The target was a Rieske domain-containing protein.

Target sequence: MFYVCKLDDLEIGDSIKLEQYKPPIAVIRGESGQVYAIDDTCTHAEASFCDGFVEGDTVECPLHMSVFCLKTGAPDNPPAIKAVATHIVNIKDGDVFIEVQR

Starting nanobody, numbered sequentially along the chain: ELQLVESGGGLVQAGGSLTVSCAASGFDVPNTRMGWSRQAPGKERELVAAIDPDGDPYYADTVKGRFTISRDNAKNTLYLQMNSLKPEDTAMYYCAARRRVISPGVERRKRYWGQGTQVTVSG

The two are predicted to dock like this:
Amino acid sequence: MFYVCKLDDLEIGDSIKLEQYKPPIAVIRGESGQVYAIDDTCTHAEASFCDGFVEGDTVECPLHMSVFCLKTGAPDNPPAIKAVATHIVNIKDGDVFIEVQR
Amino acid sequence: ELQLVESGGGLVQAGGSLTVSCAASGFDVPNTRMGWSRQAPGKERELVAAIDPDGDPYYADTVKGRFTISRDNAKNTLYLQMNSLKPEDTAMYYCAARRRVISPGVERRKRYWGQGTQVTVSG
Repeated sequence: MFYVCKLDDLEIGDSIKLEQYKPPIAVIRGESGQVYAIDDTCTHAEASFCDGFVEGDTVECPLHMSVFCLKTGAPDNPPAIKAVATHIVNIKDGDVFIEVQR
Repeated sequence: ELQLVESGGGLVQAGGSLTVSCAASGFDVPNTRMGWSRQAPGKERELVAAIDPDGDPYYADTVKGRFTISRDNAKNTLYLQMNSLKPEDTAMYYCAARRRVISPGVERRKRYWGQGTQVTVSG
């Protein structure tokens, strides 16, 4: 497990880019209040999901506006057709941890 | 003080045009990714347009060719020009910004949201 941040420091719609991973990992809080972790690089174009807008529990790719489900990593609409990897998020006593699935 | 304030909403007939504005106090607008989201009654909010720091615009398929996002950096203001309006464009329109916050070892993005401006398309 890797410590990311305090849950209270990651507000709804905010993200943290973990550049120590290759590719980087985006940790994003959806509008449900749930925290998700996905590979930060969009599968259609080399764009950072951390720069994308969060609506509901989805994130948009900032280069082409394909929307990806944060829970599954799957694109909702073209031009993206390939999912991004997701990683396990654990929240313990107000602390956010991830478990990388690579 | 960071603040997004939308204005310019109103009632318009189908086929008409309307421009909504967003005053962005405290933001470095030229270097901020900004956008417009909308929420119709009983529907989920959707991003309809965005503009990158370099000025490249992006649009949802449902509004492409009808809506134009732009900004005036001198006035710190974001615009959405809406043409050929349809009843299904009726929604609360929200200005959004994604601000980069860099600390040693940590790179964050924060989302900011305005209170919205109502656009109602009749007919």

All structures and outcomes here came from computation, and no affinity was measured.

The first variant was E107Q/R108S, in the binder's CDR3. E107 had lain against target K17, sharing a backbone hydrogen bond with it, close to the like charge of target E19. R108 had touched target I16 and hydrogen-bonded to the backbone of D9. Predicted binding after E107Q/R108S was weaker than that of the starting design. The variant could not be placed reliably on the target, so no new contacts explained the loss.

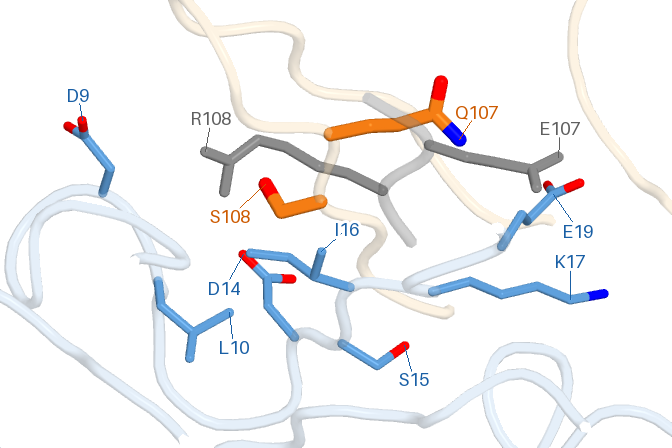
E107Q/R108S near target D9, I16, K17 and E19, with old side chains in gray, new ones in orange and target residues in blue. These views use one predicted model apiece and draw its polar contacts as dashes; the text follows the consensus of the predictions, so the two can differ.

A96Y/A97N changed the base of CDR3, where A96 had rested on target F53 and A97 had only grazed it. With this pair, affinity was expected to fall. No dependable complex emerged. A tyrosine may have been too large for the space beside target F53, although its effect was not separated from the asparagine's.

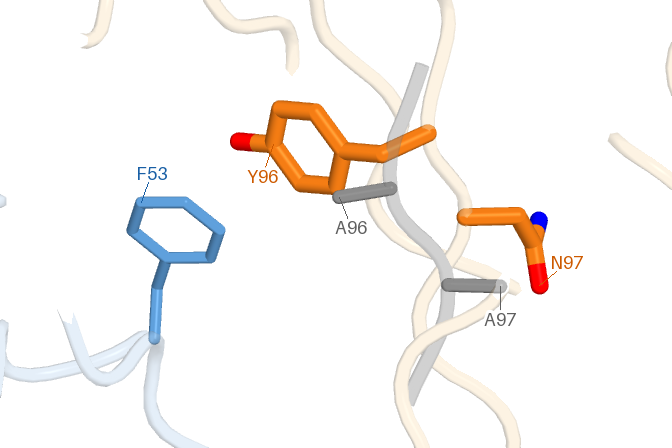
A96Y/A97N beside target F53.

A97M/R111V replaced the same lightly engaged A97 along with R111, which had touched target G13, formed a salt bridge with E31 and made hydrogen bonds to D14 and V54. After these replacements, the binder was predicted to hold the target more loosely than the starting design did. Its position was uncertain, so the loss of the arginine's contacts was only a possible cause.

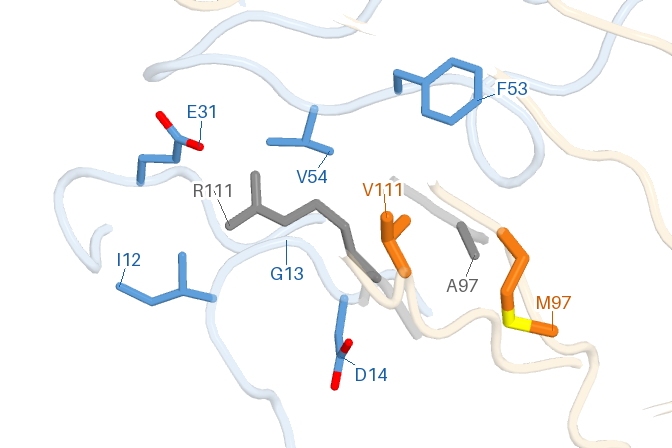
A97M/R111V with target G13, D14, E31, F53 and V54.

In R98A/K110M, two basic CDR3 residues became neutral. R98 had hydrogen-bonded to target S15 and the backbone of G13, C50 and G52 while lying against F53, and K110 had formed salt bridges with target E11 and D14. Once both replacements were in the sequence, computed affinity was lower. No reliable binding geometry was found. Giving up so many polar contacts at once plausibly cost too much.

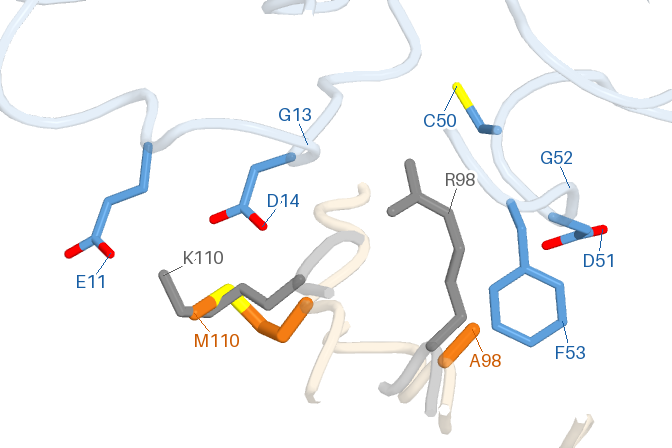
R98A/K110M with target E11, G13, D14 and C50 to F53.

G35T/A96L enlarged two small residues facing target F53: G35 in CDR1 had brushed it, and A96 had sat against it. This variant was expected to show weaker binding than the starting design, which remained the best design so far. It could not be positioned with confidence. As with A96Y, crowding of target F53 was a reasonable guess, though either replacement could have been responsible.

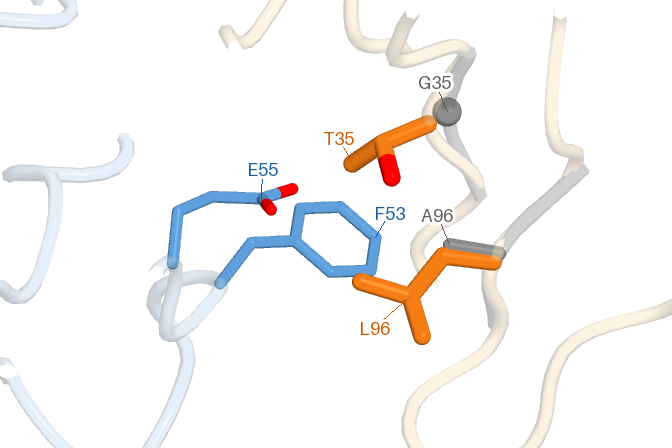
G35T/A96L laid onto the earlier design's pose, beside target F53 and E55.

R108V/R109Y altered neighbors in CDR3. R108 had contacted target D9 and I16, while R109 had paired its backbone with target S15, touched C50 and formed a salt bridge with D51. Modelled binding after R108V/R109Y was far stronger, and both replacements were carried forward. V108 lay against target D14 and I16, and Y109 kept the S15 and C50 contacts without the salt bridge. Valine and tyrosine both suit extended strands, so together they may have steadied the pairing with the target's strand around S15.

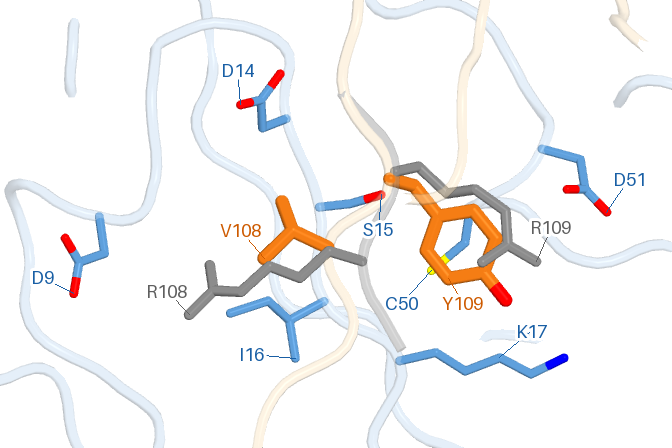
R108V/R109Y with target D9, D14, S15, I16, C50 and D51.

Next came R98K/V106L. R98 had hydrogen-bonded to target S15 and the backbone of G13, C50 and G52, whereas V106 had scarcely reached target I16. With the binder carrying this pair, its affinity was predicted to rise, and the variant became the best design so far. K98 kept those hydrogen bonds except the one to G13, and L106 settled against target D9 and I16. The longer leucine may have buried more nonpolar surface while lysine did most of the arginine's job, but neither was tested alone.

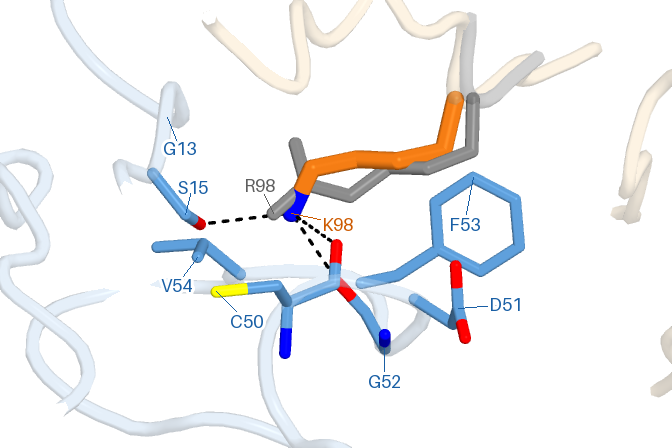
R98K among target G13, S15, C50, G52 and F53.

M34I/R100T involved residues with little part in the interface: M34 had grazed target F53, and R100 had made no lasting contact. After these replacements, the binder was predicted to grip the target more loosely than the best design so far. I34 and T100 were no more engaged than their predecessors, so the contacts did not explain the result.

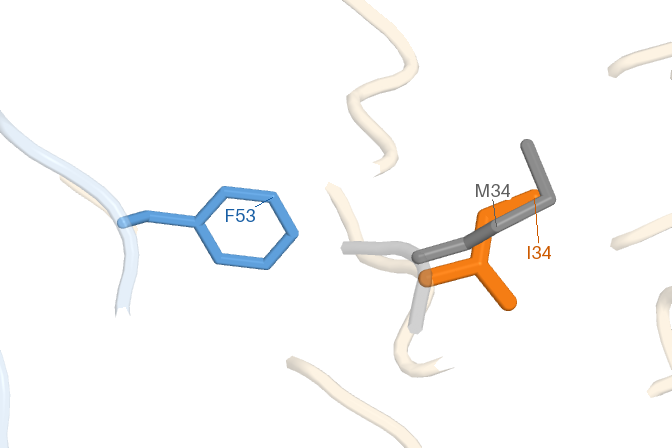
M34I beside target F53.

R33T/K110D changed one residue each in CDR1 and CDR3. R33 had lain against target F53 and P62, hydrogen-bonded to the P62 backbone and formed a salt bridge with E60. K110 had paired with target E11 and D14. With both replacements in place, predicted affinity was far lower. T33 only brushed target D51 and F53, and D110 put a negative charge beside target D14. Several contacts elsewhere vanished, although binder E107 regained its pairing with target K17. Lost salt bridges and added repulsion probably both contributed.

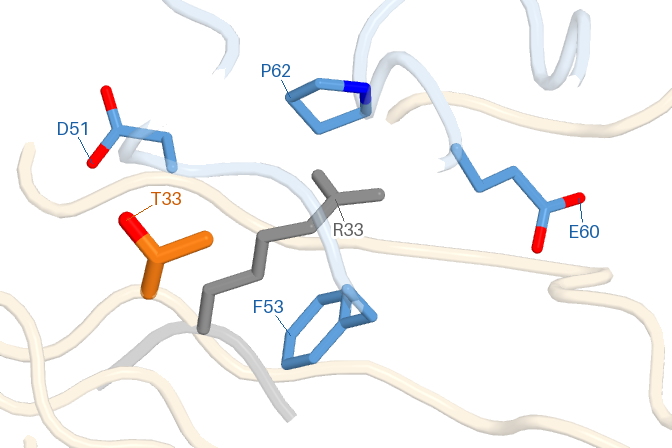
R33T with target D51, F53, E60 and P62.

In Y59W/R111H, the binder's Y59 had made only glancing contact with target M65, while R111 had engaged target G13, D14, E31 and V54. The variant was expected to bind about on par with the best design so far, and it was not kept. W59 stayed marginal. H111 lost the salt bridge to target E31, but kept the hydrogen bonds to D14 and V54 and lay against G13, F53 and V54. This suggested that the position could do without a positive charge.

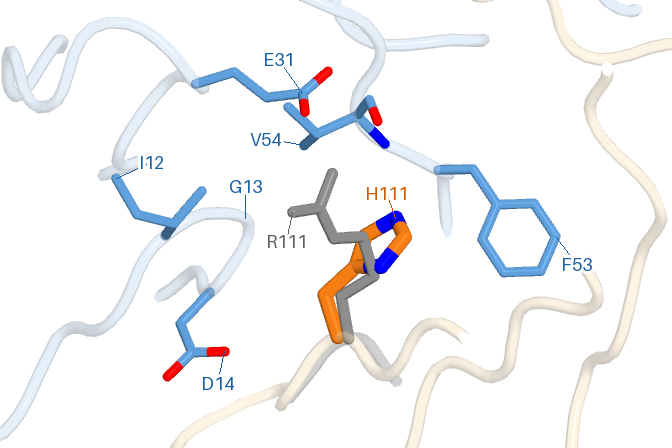
R111H with target G13, D14, E31, F53 and V54.

K98E/R100Y replaced the lysine that had hydrogen-bonded to target S15 and the backbone of C50 and G52, together with the unengaged R100. Computed binding after K98E/R100Y was far weaker. No trustworthy complex was obtained. Glutamate cannot ordinarily donate hydrogen bonds to backbone carbonyls and would have sat near target D51, making it a likely cause, though R100Y may have shared the blame.

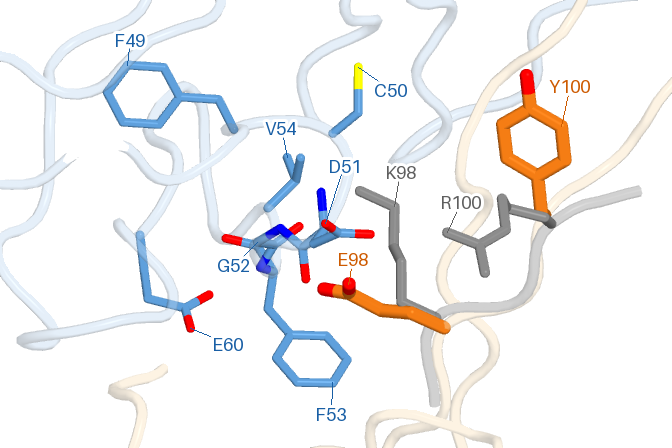
K98E/R100Y laid onto the earlier design's pose, with target F49 to V54 and E60.

R33W/Y58L exchanged R33, which had engaged target F53, E60 and P62, and Y58 in CDR2, which had rested on target L63 and M65. For a binder carrying both, affinity was predicted to drop. W33 retained only a contact with target P62, without the salt bridge or hydrogen bond, while L58 touched target L63, H64 and M65. Since leucine preserved its contacts, the loss of the arginine's polar bonds seemed the likelier explanation.

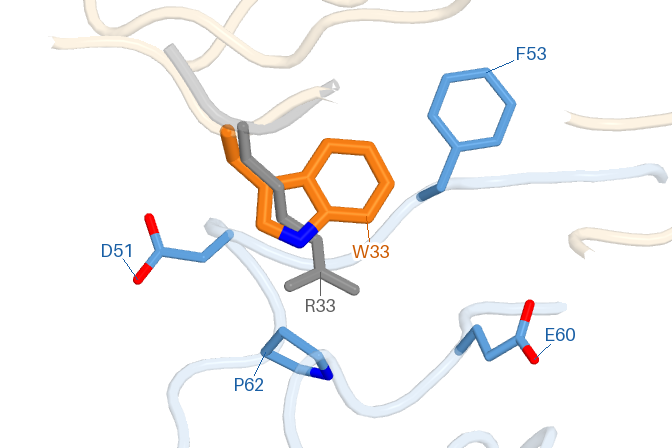
R33W with target D51, F53, E60 and P62.

A97M/Y109E followed. A97 had skimmed target F53, and Y109 had paired its backbone with target S15 while lying against S15, K17 and C50. After this change, the modelled binder held on less tightly than the best design so far. M97 still only skimmed target F53. E109 kept the backbone pairing and the C50 contact, but covered less of the target and brought a negative charge near its D51. Repulsion there probably outweighed a new contact between binder L106 and target C5.

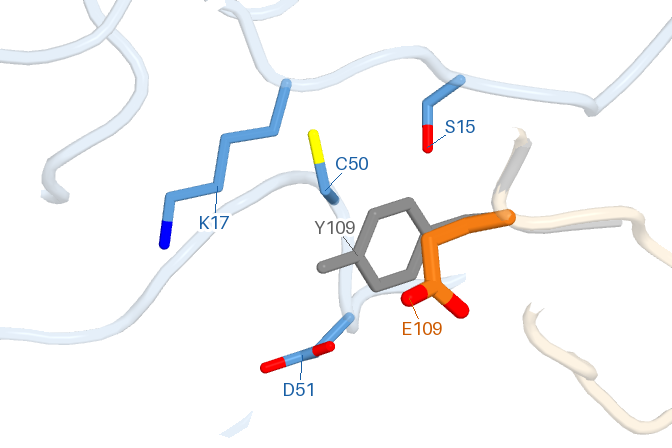
Y109E with target S15, K17, C50 and D51.

Y58E/K98L replaced the tyrosine resting on target L63 and M65 and the lysine bonded to target S15, C50 and G52. Once these were in the sequence, predicted affinity was essentially unchanged, and neither was carried forward. E58 touched only target M65, and L98 lay against target D51, G52 and F53 without hydrogen bonds. Binder R111 traded its bonds to target E31 and V54 for ones to G13, S15 and F49. Leucine's packing and this rearrangement may have made up for the missing lysine.

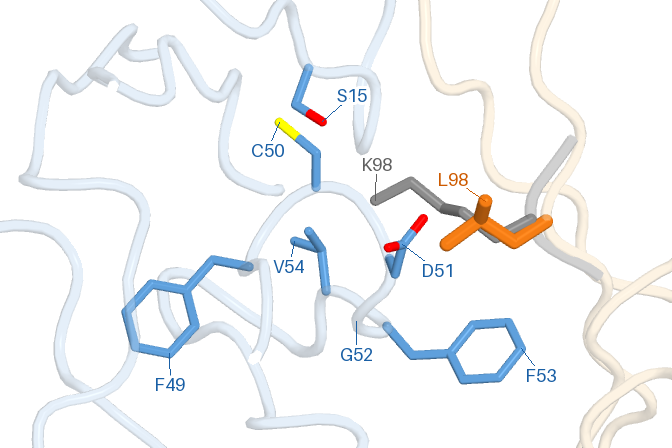
K98L with target S15 and F49 to V54.

In Y58N/R111Q, two amides took the places of Y58, which had touched target L63 and M65, and R111, the salt-bridge partner of target E31. This variant was predicted to show stronger binding than the best design so far, and it took over that role. N58 hydrogen-bonded to the backbone of target L63 and still touched M65. Q111 lost the salt bridge, but lay against target G13, F53 and V54 and kept the bonds to D14 and V54. Binder K98 swapped its bonds to target S15 and C50 for one to G13. Because histidine had made the same contacts at 111 without a gain, the new bond from N58 may have mattered, though it was never isolated.

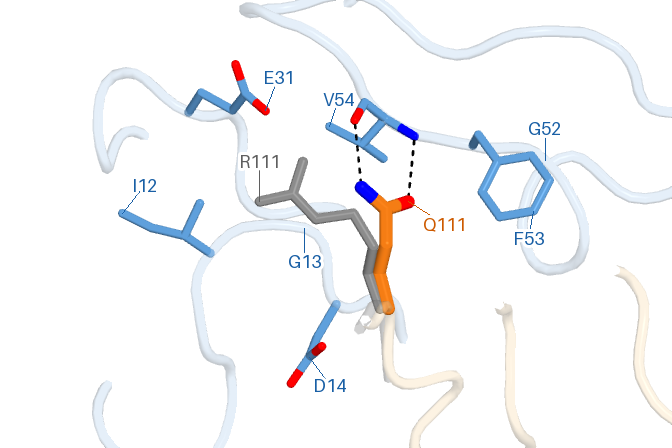
R111Q with target G13, D14, E31, F53 and V54.

A96G/E107A trimmed A96, which had sat against target F53, and E107, by then only lightly touching target S15 and I16. Predicted binding after A96G/E107A was about the same, and the pair was not kept. Both new residues made only faint contact. Binder W113 now met target F53 and binder R45 formed a salt bridge with target E55, perhaps offsetting the missing methyl group and a few contacts lost elsewhere.

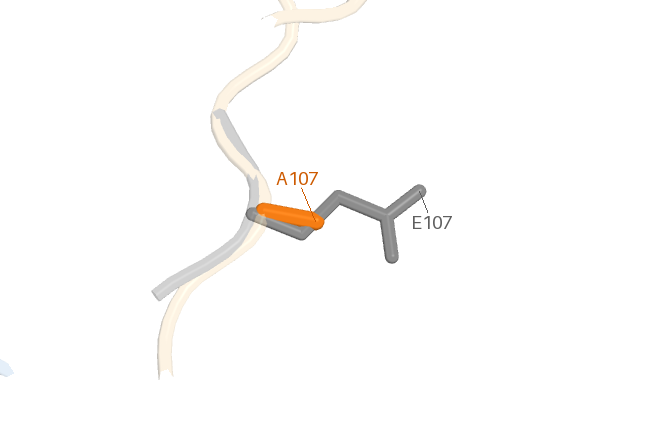
E107A, with no target residue near enough to be drawn.

M34F/K98P replaced M34, at the fringe of target F53, and K98, which had bonded to the backbone of target G13 and G52 and touched D51 and F53. With this pair in the binder, affinity was expected to decline. F34 remained peripheral, and P98 touched only target F53. Binder Q111 lost its contacts with target D14 and F53, although binder R45 gained salt bridges to target E31 and E55. Leucine had been tolerated at 98 without hydrogen bonds, so proline may have hurt by distorting CDR3, or the bulkier F34 by disturbing the binder's core.

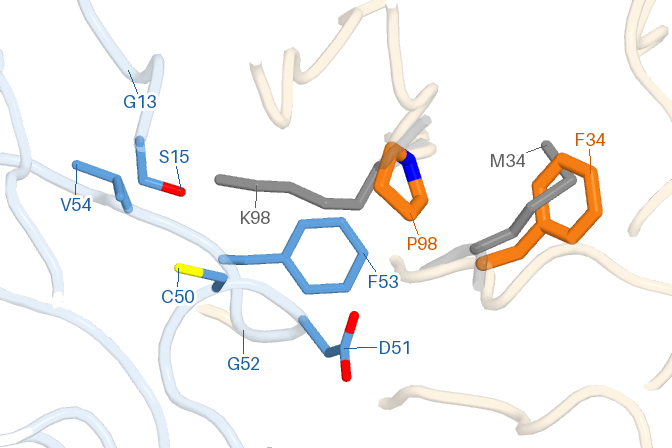
M34F/K98P with target G13, S15 and C50 to V54.

The best design overall carried Y58N/R98K/V106L/R108V/R109Y/R111Q. Its interface was modelled with confidence, and its predicted binding was far stronger than that of the starting design.

Final sequence: ELQLVESGGGLVQAGGSLTVSCAASGFDVPNTRMGWSRQAPGKERELVAAIDPDGDPNYADTVKGRFTISRDNAKNTLYLQMNSLKPEDTAMYYCAAKRRVISPGLEVYKQYWGQGTQVTVSG

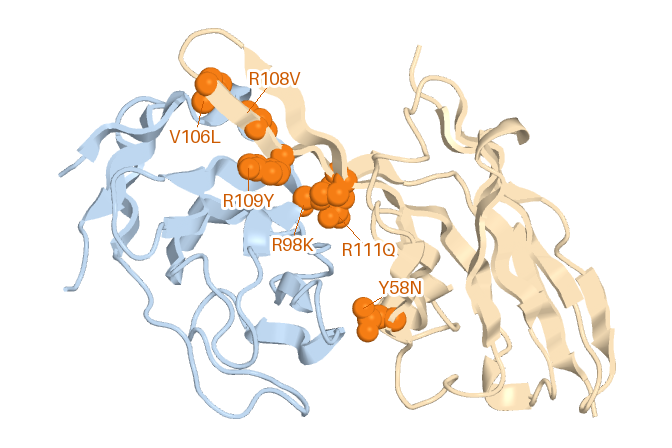
The whole final complex, with the target in pale blue, the binder in pale orange and the side chains that differ from the start as orange spheres.

The predictions favored a CDR3 running along the target's strand from G13 to K17, with nonpolar side chains at binder positions 106 and 108 against target I16, tyrosine at 109 over target S15 and C50, and lysine at 110 facing target E11 and D14. Binder position 98 suited a lysine bonding to the target's backbone, though leucine was tolerated, and 96 suited a small residue beside target F53. The predictions also favored arginine at binder position 33 for target E60 and P62, and neutral hydrogen-bonding side chains at 58 and 111 for the backbone of target L63 and V54. The framework residues around target E55, including binder S37 and L47, completed the interface and were never varied.

Because replacements always came in pairs, the features to avoid were inferred: acidic side chains at binder positions 98, 109 and 110, near the target's own carboxylates, as well as bulk at 96, proline at 98 and loss of the arginine at 33.